How can a small helical protein grip a site where oily side chains lie among charges of both signs? The target, a cupin domain-containing protein from Myxococcota, poses this problem: a binder must cover phenylalanines and leucines while offering partners to the polar groups around them.

Target sequence: MLVKKGQGFPRDALFGGEGTVTVWDLLGRAAAPPFTAILGCELEARGSVGRHVQEEFAEIVIGLEGEGVATVDGAERALGPGDVVHLPLGAVLSIDNRGDTPLRYLIIKASAG

Starting minibinder, 77 residues: GKEEVERMRKIFEKILELKKSGKITAKQAKEIAREKAEEVKQEDMKEVFEAANEVMKDEKSDFEFNFLIVVHRAMQQ

Predicted complex (target, then binder):
Amino acid sequence: MLVKKGQGFPRDALFGGEGTVTVWDLLGRAAAPPFTAILGCELEARGSVGRHVQEEFAEIVIGLEGEGVATVDGAERALGPGDVVHLPLGAVLSIDNRGDTPLRYLIIKASAG
Amino acid sequence: GKEEVERMRKIFEKILELKKSGKITAKQAKEIAREKAEEVKQEDMKEVFEAANEVMKDEKSDFEFNFLIVVHRAMQQ
């Protein structure tokens, strides 16, 4: 199941990772405080998203399709269908798709009030 | 054209400089970026987004991505 809206935009080697993440901005310009973004994401097979810190917003990542790993502050967490990963402010995230199919996930970003 | 894209690149570079030096907040940086990106003509939008991407490429925080989302949204008509 893909979560897409419009064309999306690719991010190559995101945060120093491998391959391409395609991102669909599902929330767009709609105002929905405290939520600042709702993103559909597709990380290509064998791709990765490099390490980065949640400096601005807290985040939830929800696995939709495929089998990946989200590493949060050095601890590996499964990211497959129905898995939920919470990133508080200050957390460091990376994502690895070690499989042969695309990894699809949803990102919800919220202001940390 | 090329002149407009370079003008926008310099604006994004300045915004990032001010944010990194603490002179403006992440929220203020994104508000300024939004206002400037809204001025961009349709013909220049792809190259302007690419310029923003190049300016932000070394940032290893969610601010990098949040900034690009704001720019992308501002250029949607």
């Amino acid at each position: 199941m893909l979560v897409k809206k419009g064309q999306g935009f690719p991010r190559d080697a995101l945060f120093g990772g491998e391959g391409t993440v395609t991102v669909w901005d599902l929330l767009g310009r709609a105002a929905a405080p405290p939520f600042t973004a709702i993103l559909g994401c597709e990380l290509e097979a064998r791709g990765s998203v490099g390490r980065h810190v949640q400096e601005e917003f807290a985040e939830i990542v929800i696995g939709l399709e495929g089998e990946g790993v989200a590493t949060v502050d050095g601890a590996e967490r499964a990211l497959g269908p129905g898995d939920v990963v919470h990133l508080p402010l200050g957390a460091v995230l990376s994502i690895d798709n070690r499989g042969d199919t695309p990894l699809r996930y949803l990102i919800i970003k919220a202001s940390a009030g | 054209g090329k002149e407009e894209v370079e003008r926008m690149r310099k604006i994004f570079e300045k915004i990032l400089e001010l944010k990194k030096s603490g002179k403006i907040t992440a929220k203020q940086a994104k508000e300024i970026a939004r206002e400037k990106a809204e001025e961009v003509k349709q013909e220049d939008m792809k190259e302007v987004f690419e310029a923003a991407n190049e300016v932000m490429k070394d940032e290893k925080s969610d601010f990098e991505f949040n900034f690009l989302i704001v720019v992308h949204r501002a250029m949607q008509q």

Nothing was assayed; all structures and effects on binding are a model's predictions. Each variant is made from the incumbent, the best design so far. Swaps are always in the binder.

Binder Gln76, in the closing loop, hydrogen-bonds through its backbone to target Arg29. How would Q76E change engagement with the target?

Result: Predicted engagement strengthens, and the swap is kept. Glu76 makes no steady contact here, though longer-range attraction to target Arg29 may help.

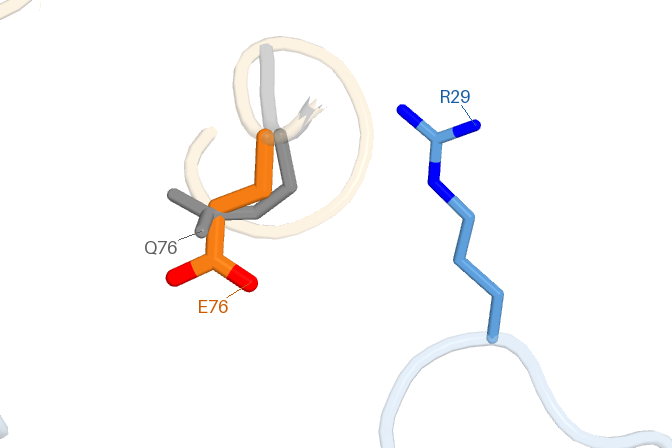
Q76E near target Arg29, with the old side chain gray, the new one orange and target residues blue. These views use one predicted model apiece and draw its polar contacts as dashes; the text follows the consensus of the predictions, so the two can differ.

Binder Phe49, in helix 3, rests against target Phe9. Should the F49L variant bind worse than the incumbent?

Result: Yes, it is predicted to bind worse. Leucine still meets Phe9, but binder Asn53 loses its hydrogen bond to target Arg11, which may explain the cost.

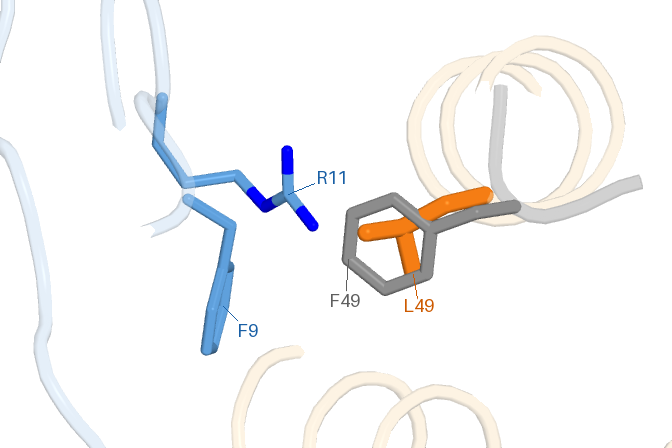
F49L with target Phe9 and Arg11.

Binder Glu64, in helix 4, forms a salt bridge with target Arg11 and touches target Phe15. What does E64Q do to binding?

Result: Predicted binding holds steady, and the incumbent stays. Glutamine hydrogen-bonds to Arg11 and still touches Phe15, so the charge seems dispensable.

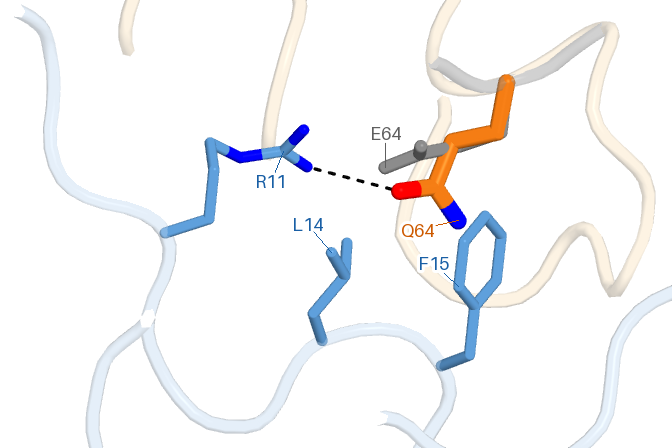
E64Q with target Arg11, Leu14 and Phe15.

Binder Lys19, in helix 1, forms a salt bridge with target Glu55. How would K19R change engagement?

Result: It weakens modelled engagement. Arginine retains the bridge, and the contacts do not explain the decline.

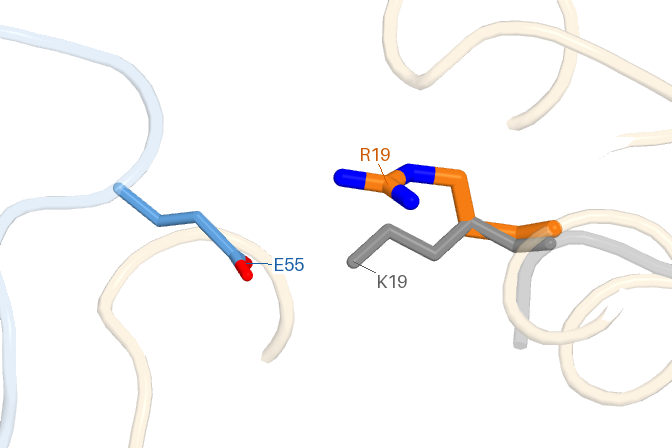
K19R with target Glu55.

In helix 4, binder Phe65 lies against target Arg11, Val23 and Leu39, while binder Glu64 meets target Arg11 and Phe15. Should E64Q with F65I bind worse than the incumbent?

Result: No, it is expected to bind better, and both swaps carry forward. Gln64 keeps both partners, while Ile65 settles against target Leu14 and Phe15. Since E64Q alone was neutral, isoleucine's fit to this oily patch probably supplies the gain, at least alongside Gln64.

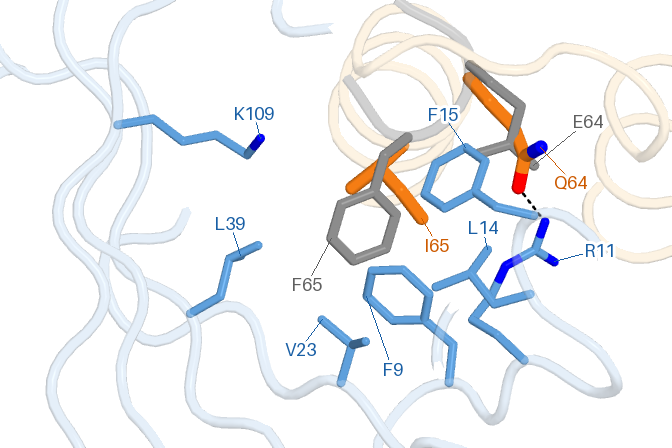
E64Q and F65I with target Arg11, Leu14, Phe15, Val23 and Leu39.

Binder Lys60, in the loop before helix 4, touches target Phe15 and shares a backbone hydrogen bond with target Val53. What does K60M do to binding?

Result: Nothing notable is predicted, so lysine stays. Methionine preserves both contacts, neither of which requires a charge.

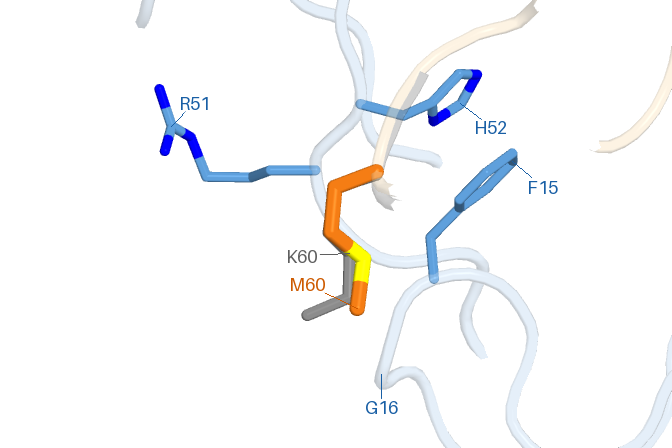
K60M with target Phe15, Gly16, Arg51 and His52.

Binder Ser61, in the same loop, nestles against target Val53 and Glu55, hydrogen-bonding to the latter. How would S61W change engagement?

Result: Predicted engagement weakens sharply. The binder can no longer be placed reliably, possibly because tryptophan is too bulky for this loop.

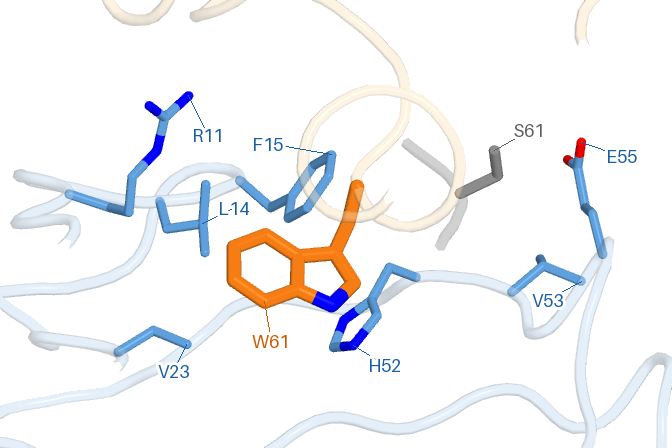
S61W with target residues including His52, Val53 and Glu55.

Binder Phe49 still touches target Phe9. Should F49L bind worse than the incumbent now that Gln64 and Ile65 are present?

Result: No, predicted binding is about the same, and phenylalanine stays. Leu49 has no lasting target contact, so the ring's value apparently depends on the surrounding design.

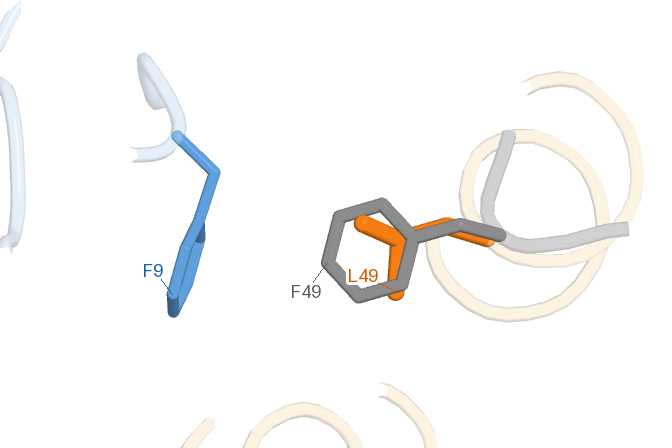
F49L with target Phe9.

Binder Ile69, in helix 4, leans on target Leu39. What does I69N do to binding?

Result: It weakens computed binding. Asparagine only grazes target Phe9, Ala37 and Leu39, and binder Asn66 loses its hydrogen bond to target Lys109. A polar amide probably suits this greasy surface poorly.

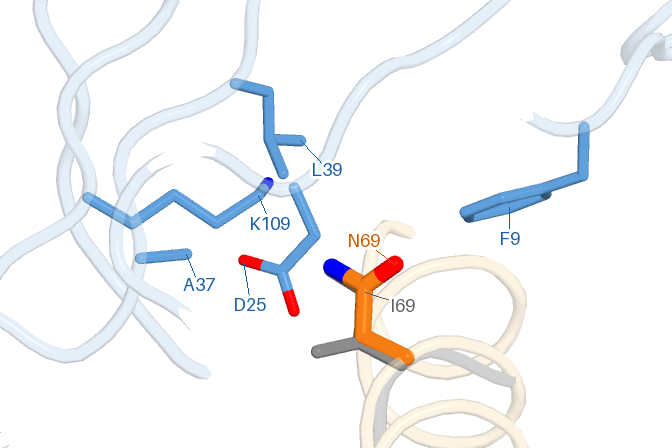
I69N with target Phe9, Ala37, Leu39 and Lys109.

Binder Lys20, in helix 1, and Asp44, in helix 3, have no regular target partners. How would K20R with D44T change engagement?

Result: Modelled engagement falls greatly, leaving no trustworthy bound arrangement. The contacts offer no explanation, and neither swap can be singled out.

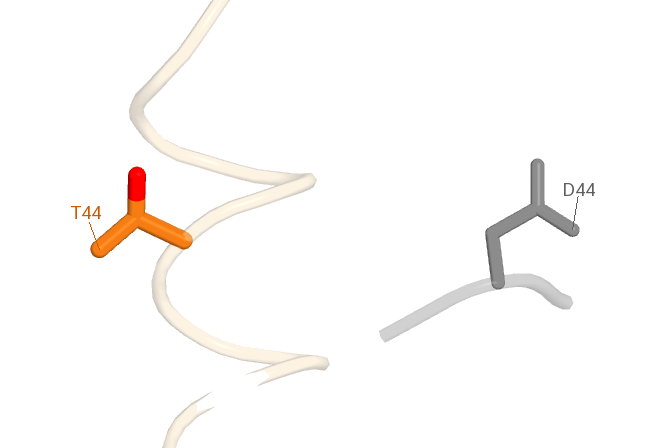
D44T, with the variant laid onto the incumbent's pose and no target residue close enough to draw.

Binder Arg73, in helix 4, forms a salt bridge with target Asp25 and hydrogen bonds with target Gly28, Arg29 and Thr36. Should R73Q bind worse than the incumbent?

Result: No, it is expected to bind similarly, and arginine stays. Glutamine hydrogen-bonds to Asp25 and the Gly28 backbone, while a new salt bridge from binder Glu38 to target Arg29 may compensate.

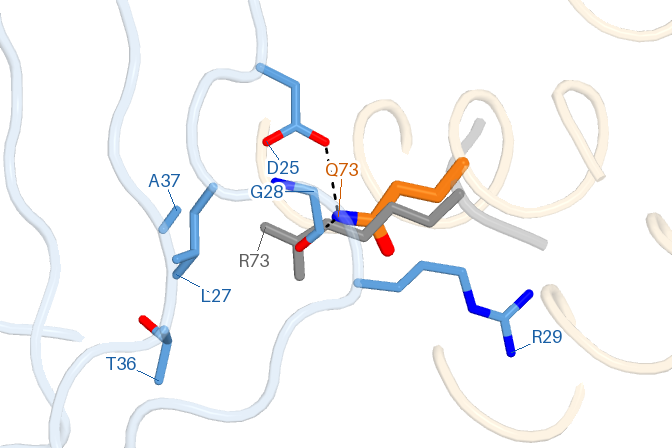
R73Q with target Asp25, Gly28, Arg29 and Thr36.

Binder Asp62, starting helix 4, pairs backbones with target Val53 and hydrogen-bonds to the backbone of target Glu55, Glu56 and Phe57. What does D62Y do to binding?

Result: It greatly weakens predicted binding. Tyrosine instead meets target Phe15, His52 and Lys109, and binder Lys60 also loses its bond to Val53. The ring's contacts apparently cannot replace that hydrogen-bond network.

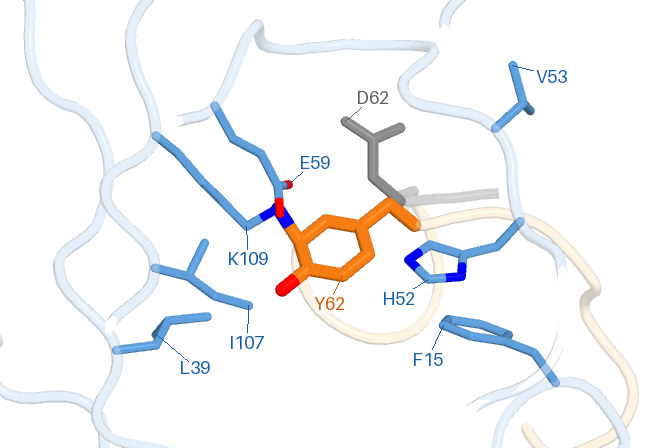
D62Y with target Phe15, His52, Val53 and Lys109.

Binder Phe63, in helix 4, just brushes target Glu55 and Glu56. How would F63H change engagement?

Result: Computed engagement is essentially unchanged, and the incumbent stands. Histidine gains a hydrogen bond to Glu56 as binder Asn66 loses its own, perhaps an even trade.

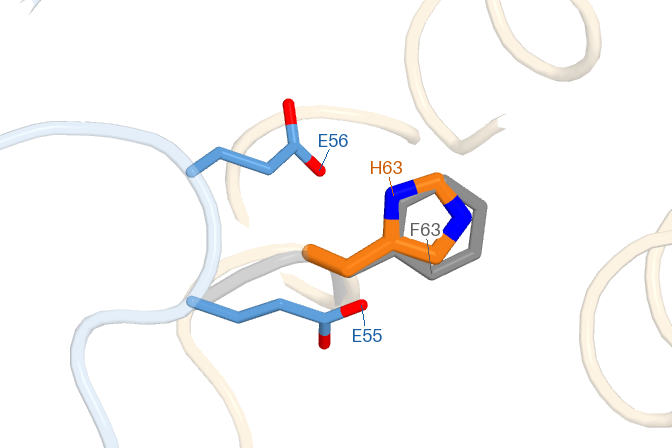
F63H with target Glu55 and Glu56.

Binder Asn53, in helix 3, hydrogen-bonds to target Arg11. Should N53G bind worse than the incumbent?

Result: No, it is predicted to bind better and becomes the incumbent. Gly53 bonds to Arg11 through its backbone, and binder Leu68 now touches that arginine. Removing the side chain may let Arg11 sit closer.

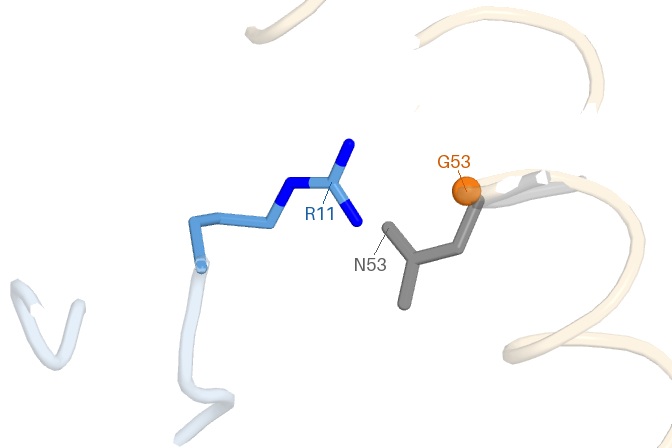
N53G with target Arg11.

Binder Gly53 bonds to target Arg11, while binder Lys60 contacts target Phe15 and Val53. What does G53L with K60M do to binding?

Result: The pair weakens modelled binding. Met60 retains the loop's contacts, but Leu53 presses against Arg11 without the hydrogen bond, and binder Leu68 loses touch with it. K60M was neutral earlier, so leucine's bulk is the likelier cause.

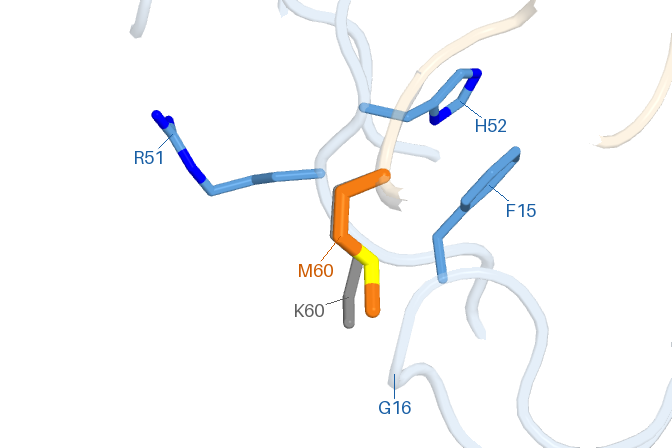
K60M with target Phe15, Gly16, Arg51 and His52.

Binder Asp62 grips the backbone of target Glu55 to Phe57. A turn along helix 4, Asn66 hydrogen-bonds to target Glu56 and Lys109. How would D62K with N66D change engagement?

Result: It weakens predicted engagement. Lys62 and Asp66 form salt bridges with target Glu59 and Lys109, respectively, but sit near like charges on target Lys109 and Glu56. Repulsion and the lost bonds to the target loop may outweigh the gains, though the swaps' effects cannot be separated.

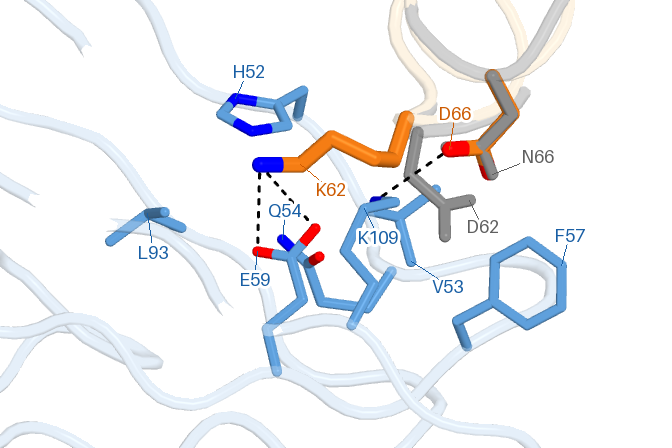
D62K and N66D with target His52, Phe57, Glu59 and Lys109.

The best design carries N53G, E64Q, F65I and Q76E. It is predicted to bind far better than the start, with a confidently modelled interface.

Final sequence: GKEEVERMRKIFEKILELKKSGKITAKQAKEIAREKAEEVKQEDMKEVFEAAGEVMKDEKSDFQINFLIVVHRAMEQ

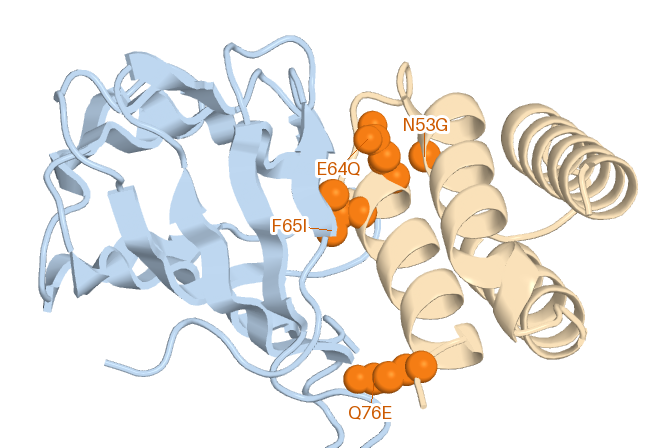
The final complex, target pale blue and binder pale orange, with side chains that differ from the start as orange spheres.

The predictions favor a binder with a compact polar anchor: Ser61 and Asp62 against the target stretch from Val53 to Phe57, supported by binder Asn66 and by lysine rather than arginine at 19. Beside it they favor hydrophobic cover, with binder Ile65 on target Leu14 and Phe15, and binder Ile69 on target Leu39. Glycine is preferred at binder position 53, facing target Arg11, and glutamate at 76, near target Arg29. Phenylalanine is the safer choice at 49.

Binder positions 60, 63, 64 and 73 tolerate the swaps tried. The predictions discourage bulk at 53, 61 and 62, a polar residue at 69, and trading backbone hydrogen bonds for salt bridges. Even swaps away from the interface, such as K20R with D44T, can carry a large predicted cost.